Q: The target is Endonuclease III-like protein 1, and the binder is a nanobody.

Target sequence: ALPLGTPPPPAERRTAQGHRDLPPAQEPGAERPRAAPWQPRRWRQQLERIRHMRSRRDAPVDRMGVQTCCDSGAAPQVMRYQVLLSLMLSSQTKDEVTSAAMQRLRQRGLTVDSILQMDDATLGQIIYPVGFWRTKVKYIKQTTAILKEQYGGDIPSTVEELVKLPGVGPKMAHLAMHIAWNRVTGISVDTHVHRITNRLKWVKKETKSPEETRLALEDWLPRDLWKEINWLLVGFGQQTCLPVNPRCGECLNRDICPAAKRR

Starting nanobody: EVQLVESGGGLVQAGGSLRLSCAASGSIDLYLKSRWYRQAPGKQRELVASILVIGNIKYVDSVKGRFTISRDNAENTLYLQMNSLKPEDTAVYYCWDRIYNGGIREYWGQGTQVTVSS

Folding the sequences together gives this model.
């Protein structure tokens, strides 16, 4: 699945913190907690070490992020369109196949107008062998026509409108909001994030589902990190903190991770 | 080839109602936008109502609350329900569709006369 949020700039090293926190609890006139909110022990150190391990940007999620979906120099609405298109292609399709199809499309100048001018057979040839490519050609063309007509060539900026587009369901719409519009309405928690945050004890009590994990993380994690955390932990889970036989020997957090054992 | 045919016009007394229909013939992949226009004698054609594929609807101020635009996709028909008609509503009413059928094209109906008597 595509990550939520964009990768951070290369070689991003942060000092111990945290000169850039939005004031998560500092609203004028708001009632303040009487006690310090619970936070996991050593979480800042653990996060920084994860950032370090992820600094090479060589996980599968890095190949499928914003850089693989769109032209880095394109106008914002062109980039948003390319994100939506990538999400539409990715449905029931391996990441490598989606990435290759997007590269072939981008070679021809991927825009709303170029897709509308392209005949269906040519689009089909370019995206093949994306899963369900015949149906996706129809949906892409219909959705692109709607975007041109009703949205000035941009994509809708709400989930409510996104789900009305042909071939776009609720999961895809939420991903489009996070990736294309940078609308962080919550932390995106997949199985990687769920597993890793439980292993690190970034949740006060063990959680049973990704949704419980999302809520638990949102209680304490500073909001300015919500955009980054999914991308970081997905890559970490793909390379090091594996579901089975995690590579704790290679993990910089081995000495401060509650779950590290003779693994 | 797509053709649009209006029906439902006629003579009605002020305060009365009419329902205009615009039936599309031919193969329609996707309606992008549909509109009703009207043209009174000696006047310019004016927009009356507009409906988008996702359902956004706009009306000219003079008909708000009295007219309702709708589309029946199963019958390929655009409607204009006209209530509380006034003599100033007298005009030839035209339907207009912007359609995606492998490309984006516009089509006009031939018009139907609506006459509202005092």
């Amino acid at each position: 699945a595509l990550p939520l949020g964009t990768p951070p700039p290369p070689a991003e090293r942060r000092t111990a913190q945290g000169h850039r926190d939005l004031p998560p609890a500092q609203e004028p006139g708001a009632e303040r907690p009487r006690a310090a909110p619970w936070q996991p022990r050593r979480w800042r150190q653990q996060l920084e070490r994860i950032r370090h391990m992820r600094s090479r940007r060589d996980a599968p999620v890095d190949r499928m992020g914003v850089q693989t979906c769109c032209d880095s120099g394109a106008a914002p609405q062109v980039m948003r369109y390319q994100v939506l298109l990538s999400l539409m292609l990715s449905s029931q399709t391996k990441d490598e196949v989606t990435s290759a199809a997007m590269q072939r499309l981008r070679q021809r100048g991927l825009t709303v107008d170029s897709i509308l001018q392209m005949d269906d057979a040519t689009l089909g040839q370019i995206i093949y062998p994306v899963g369900f490519w015949r149906t996706k050609v129809k949906y892409i063309k219909q959705t692109t026509a709607i975007l041109k007509e009703q949205y000035g060539g941009d994509i809708p900026s709400t989930v409510e409108e996104l789900v009305k587009l042909p071939g776009v369901g609720p999961k895809m719409a939420h991903l489009a909001m996070h990736i294309a519009w940078n609308r962080v309405t919550g932390i995106s928690v997949d199985t990687h994030v769920h597993r890793i945050t439980n292993r690190l004890k970034w949740v006060k009590k063990e959680t049973k589902s990704p949704e419980e994990t999302r809520l638990a993380l949102e209680d304490w994690l500073p909001r300015d990190l919500w955009k980054e955390i999914n991308w970081l932990l997905v890559g970490f889970g793909q390379q090091t903190c594996l579901p089975v036989n995690p590579r704790c020997g290679e993990c910089l957090n081995r000495d401060i991770c509650p779950a590290a054992k003779r693994r | 080839e797509v053709q649009l045919v209006e029906s439902g016009g006629g003579l009605v007394q002020a305060g009365g109602s009419l329902r205009l229909s615009c039936a599309a013939s031919g193969s329609i992949d996707l309606y992008l936008k549909s509109r009703w226009y009207r043209q009174a004698p000696g006047k310019q054609r004016e927009l009356v109502a507009s409906i988008l594929v996702i359902g956004n609807i706009k009306y000219v101020d003079s008909v708000k609350g009295r007219f309702t635009i709708s589309r029946d996709n199963a019958e390929n028909t655009l409607y204009l329900q006209m209530n509380s008609l006034k003599p100033e509503d007298t005009a030839v009413y035209y339907c207009w569709d912007r359609i995606y059928n492998g490309g984006i094209r516009e089509y006009w109906g031939q018009g139907t006369q609506v006459t509202v008597s005092s």

A: All structures and changes in binding here come from a computer model's assessment of predicted interfaces, and none is measured.

Q: Numbering each chain sequentially, what happens with threonine in place of the nanobody's Leu52, a CDR2 residue that rests against the target's Gln150?

A: The mutant ranks worse than the starting design, which remains the working design. Thr52 still meets Gln150, but nearby Ile54 loses its backbone hydrogen bond to that residue and its contact with the target's Lys164. A polar hydroxyl here may unsettle the way the loop sits.

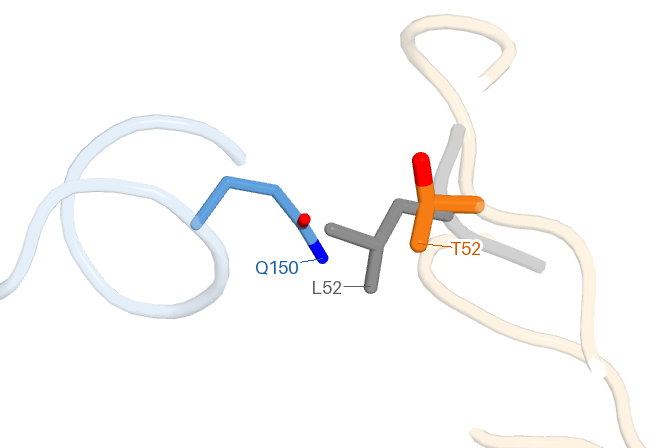
Threonine in place of Leu52 beside the target's Gln150, with the old side chain gray, the new one orange and target residues blue. Only one of the repeated predictions is pictured each time, with dashes for its possible hydrogen bonds; only those that persist from model to model count as bonds in the text.

Q: In CDR1, Asp29 forms a hydrogen bond with the target's Gln142. How does leucine fare in its place?

A: It ranks far worse and is dropped. The model finds no reliable placement for the nanobody, so there are no new contacts to describe. Leucine's side chain cannot form hydrogen bonds, which probably makes it a poor partner for the glutamine's amide.

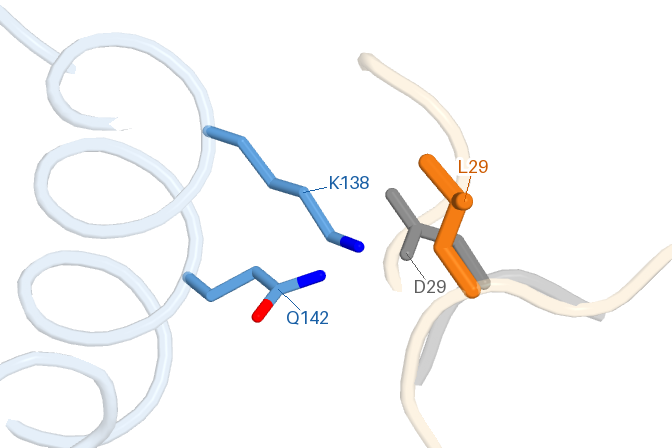
Leucine in place of Asp29, with the target's Lys138 and Gln142.

Q: What about glutamine in place of Asn56, a CDR2 residue that only grazes the target's Gln150?

A: The modelled interface deteriorates sharply, and the working design keeps its asparagine. How this mutant would dock is uncertain. So faint a contact does not explain the loss, though asparagine might help shape the loop in a way the longer glutamine cannot.

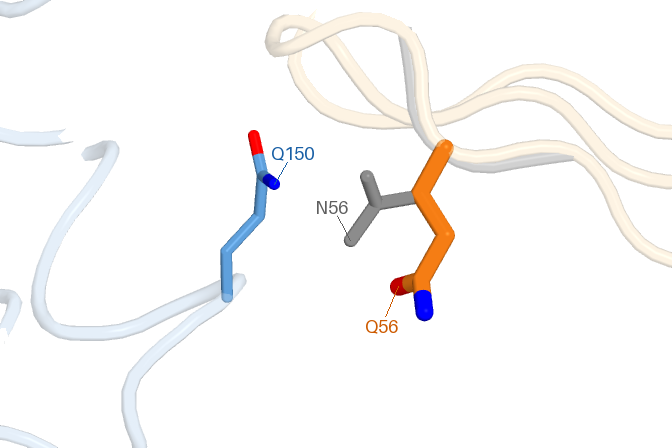
Glutamine in place of Asn56 near the target's Gln150, with the mutant laid onto the working design's pose.

Q: Also in CDR2, Ile54 makes that backbone hydrogen bond to Gln150 and leans on Lys164. What does valine do in its place?

A: This mutant ranks worse, so isoleucine stays. The nanobody shifts on the target, with Val54 keeping the backbone bond and touching Gln150, Tyr151, Glu161 and Lys164. Touching more residues need not mean fitting better: the shorter side chain may reach this patch only at some cost to the overall pose.

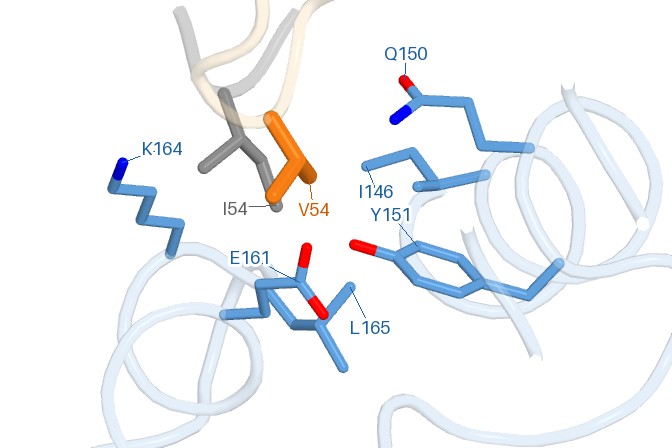
Valine in place of Ile54 among the target's Ile146, Gln150, Tyr151, Glu161, Lys164 and Leu165, with the old binder laid onto the new pose.

Q: Suppose threonine goes in place of Asp29, the hydrogen-bonding partner of the target's Gln142?

A: The modelled interface deteriorates, and the edit is not kept. Thr29 lies against Gln142 but forms no hydrogen bond, despite its hydroxyl. Together with the leucine result, this suggests that the position depends on the bond, or perhaps the charge, that aspartate supplies.

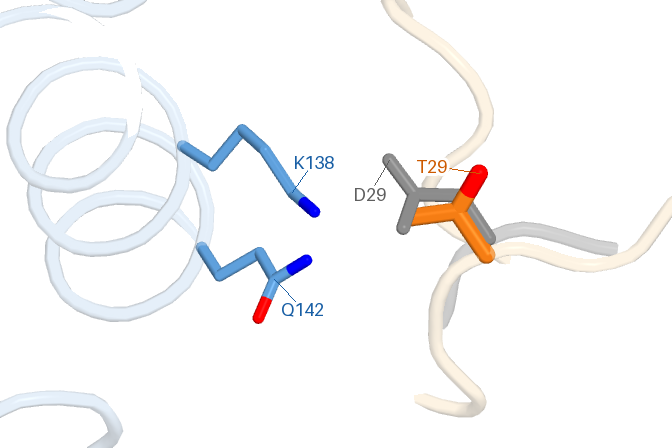
Threonine in place of Asp29, with the target's Lys138 and Gln142.

Q: And threonine in place of Ile54, which contacts the target's Gln150 and Lys164?

A: That ranks far worse, leaving the working design as it was. No dependable pose emerges. Threonine has roughly valine's shape with a hydroxyl replacing one methyl, so the likely problem is losing both reach and nonpolar surface against the hydrocarbon stem of the lysine.

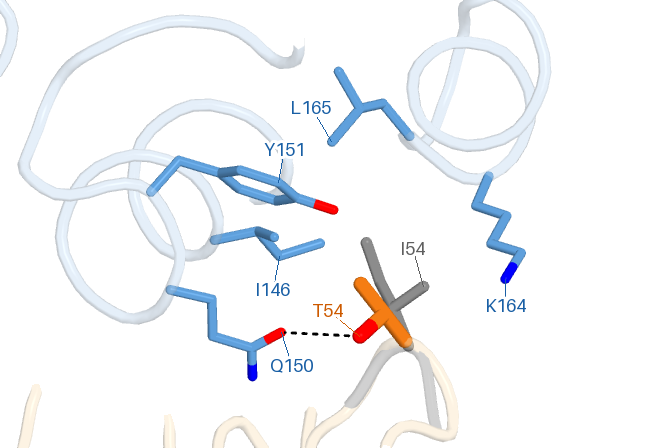
Threonine in place of Ile54, with the target's Ile146, Gln150, Tyr151, Lys164 and Leu165.

Q: How does the nanobody respond to histidine in place of Leu52, against the target's Gln150?

A: There is a large deterioration in the modelled interface, and Leu52 stays. The prediction cannot settle on a binding arrangement. A rigid, polar ring may be hard to accommodate here, and like threonine it brings polarity to a spot that held only hydrocarbon.

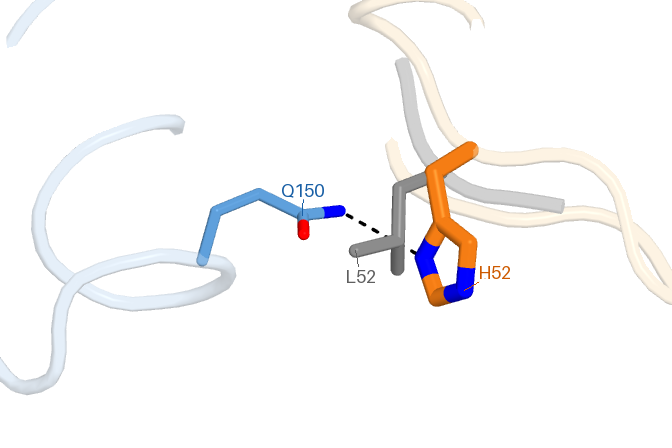
Histidine in place of Leu52, next to the target's Gln150.

Q: Lys33 in CDR1 lies along the target's Glu149 and forms a salt bridge with it. What comes of arginine in its place?

A: The mutant ranks better and becomes the working design. Arg33 keeps both the close contact and the salt bridge with Glu149, so the contacts alone do not show why. Arginine's flat guanidinium group spreads its positive charge and offers more hydrogen-bond donors, which may suit the carboxylate on this helix better.

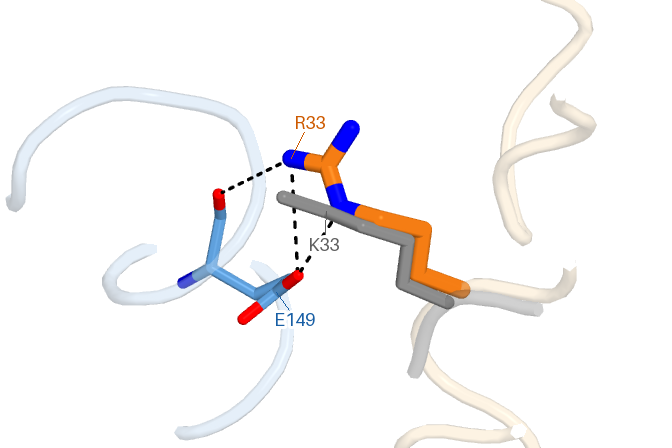
Arginine in place of Lys33, facing the target's Glu149.

Q: With Arg33 present, Ile54 touches the target's Ile146 as well as Lys164, and still bonds through the backbone to Gln150. What does threonine in place of Ile54 do now?

A: Once again it ranks far worse, with no trustworthy pose, and is set aside. The arginine does not compensate, which supports the idea that a short, polar side chain suits this spot poorly in either setting.

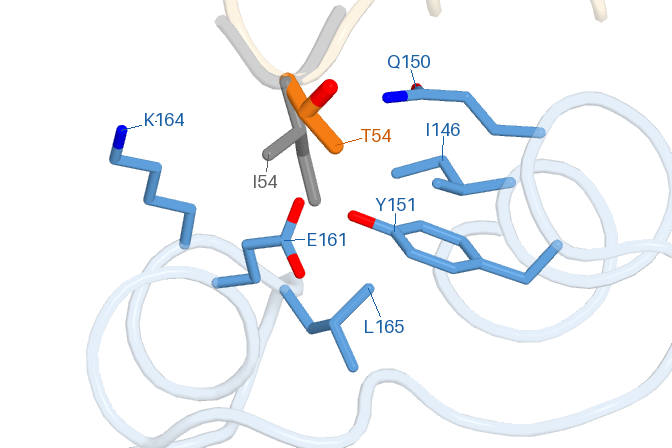
Threonine in place of Ile54 near the target's Ile146, Gln150, Tyr151, Glu161, Lys164 and Leu165, with the mutant laid onto the working design's pose.

Q: What if asparagine goes in place of Ile54, with those same contacts to Ile146, Gln150 and Lys164?

A: The modelled interface deteriorates, so the working design retains isoleucine. Asn54 keeps the backbone bond, adds a further hydrogen bond to Gln150 and nestles against it, as does the nanobody's Val53. However, position 54 no longer touches Ile146 or Lys164. The new bond may be why asparagine costs less than threonine, but it apparently cannot replace the nonpolar contact.

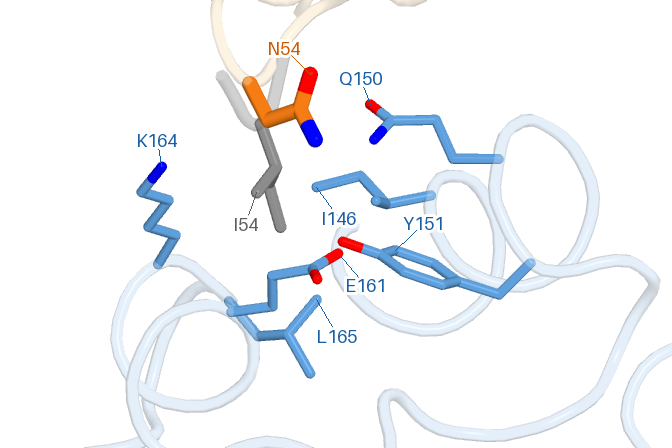
Asparagine in place of Ile54, with the target's Ile146, Gln150, Tyr151, Glu161, Lys164 and Leu165.

Q: Leu32 in CDR1 sits against Ala145, Ile146 and Glu149 on a target helix. How does methionine do in its place?

A: It ranks worse and is not carried forward. Met32 touches the same residues, so the contacts offer no clear explanation. Possibly the compact, branched leucine fits the helix surface more snugly than a long, flexible chain does.

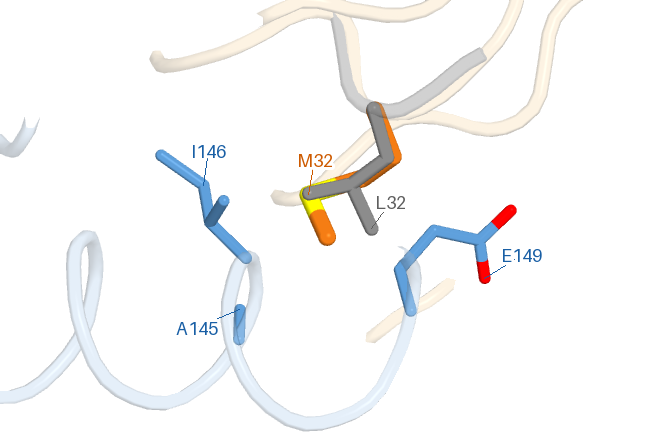
Methionine in place of Leu32, against the target's Ala145, Ile146 and Glu149.

Q: What about valine in place of Leu52, where the nanobody meets the target's Gln150?

A: The modelled interface improves greatly, and this mutant, carrying both Arg33 and Val52, is now the working design. Val52 still rests on Gln150, while Ile54 gives up the target's Ile146 and gains Tyr151. A smaller hydrophobic residue may let CDR2 settle more favorably. Threonine is similar in shape yet ranks worse than leucine, so being nonpolar seems to matter along with size, although that comparison comes from the design with Lys33.

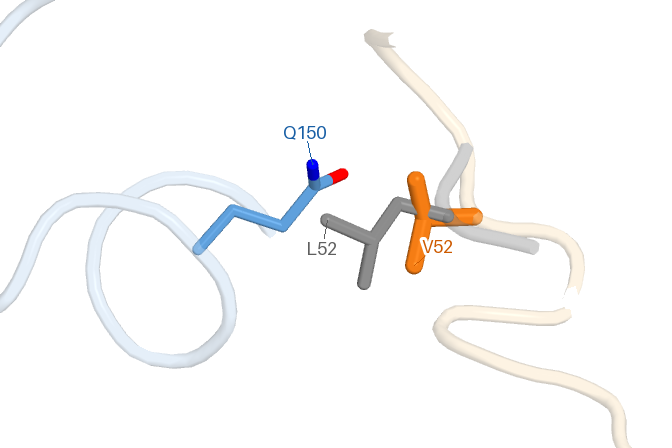
Valine in place of Leu52, beside the target's Gln150.

Q: How does tyrosine fare in place of Leu32, over the target's Ala145, Ile146 and Glu149?

A: It ranks far worse, and leucine stays. The model offers no convincing arrangement of the complex. The bulky ring probably lacks room against the helix; with methionine also falling short, this position appears sensitive to shape.

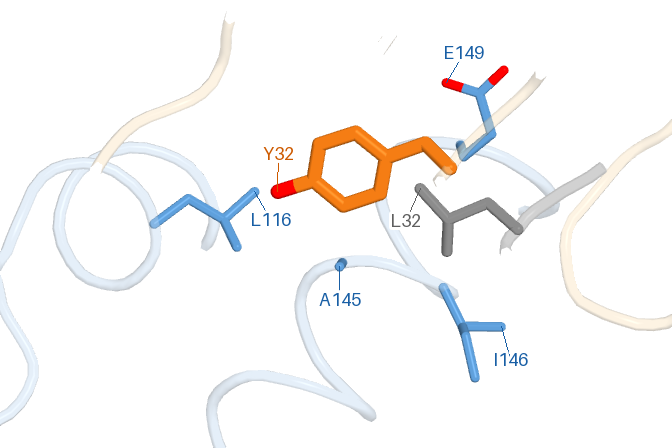
Tyrosine in place of Leu32, with the target's Leu116, Ala145, Ile146 and Glu149.

Q: In CDR3, Tyr100 lies across the target's Lys141 and Ala145. What follows from glycine in its place?

A: The modelled interface deteriorates severely, and the working design is unchanged. The nanobody's position on the target becomes uncertain. Glycine removes the ring that covers the lysine and alanine, and it may also loosen the loop; either effect could contribute.

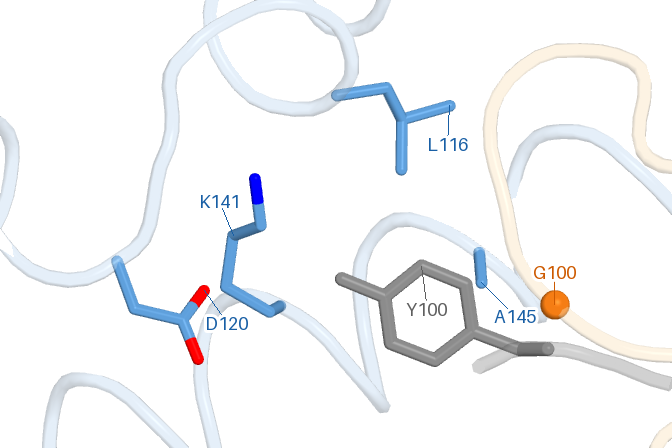
Glycine in place of Tyr100 near the target's Leu116, Asp120, Lys141 and Ala145, with the mutant laid onto the working design's pose.

Q: Which design comes out best overall?

A: It is the one with arginine in place of Lys33 and valine in place of Leu52. It ranks far better than the starting nanobody, and its interface is predicted with confidence.

Final nanobody: EVQLVESGGGLVQAGGSLRLSCAASGSIDLYLRSRWYRQAPGKQRELVASIVVIGNIKYVDSVKGRFTISRDNAENTLYLQMNSLKPEDTAVYYCWDRIYNGGIREYWGQGTQVTVSS

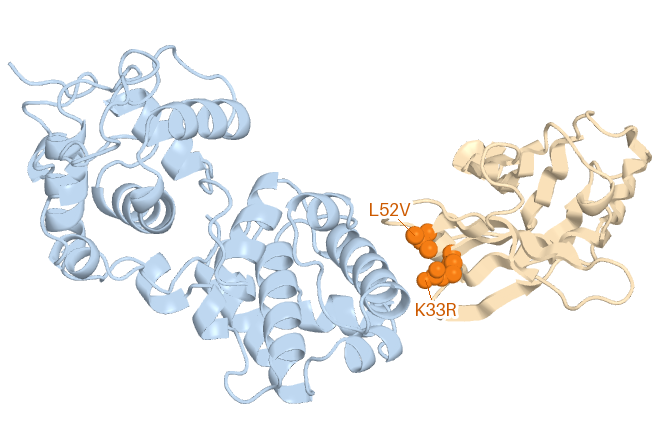
The whole final complex, with the target pale blue, the nanobody pale orange and the changed side chains, Arg33 and Val52, as orange spheres.

Q: What does this target want from a binder?

A: The predictions favor a binder that covers the helical stretch from the target's Lys141 to Gln150 with well-fitted nonpolar side chains and specific polar partners. On the nanobody, that means Asp29 hydrogen bonding to Gln142, and a positive residue at 33, preferably arginine, joining Arg98 in salt bridges to Glu149. Leu32 fits against Ala145, Ile146 and Glu149, while Tyr100 covers Lys141 and Ala145. Leu30 and Val53 also contact Ile146, though they, like Arg98, are untested by edits.

In CDR2, the predictions favor small, nonpolar valine at 52 and backbone hydrogen bonds from Val53 and Ile54 to the target's Gln150. Isoleucine is preferred at 54, where in the final design it reaches Glu161, Lys164 and the loop residues Tyr151 and Leu165.

The modelled results argue against polar residues at 52 or 54, a shorter side chain at 54, a longer or bulkier one at 32, and losing either the hydrogen bond at 29 or the ring at 100. They also favor leaving Asn56 alone, even though it makes so little contact with the target.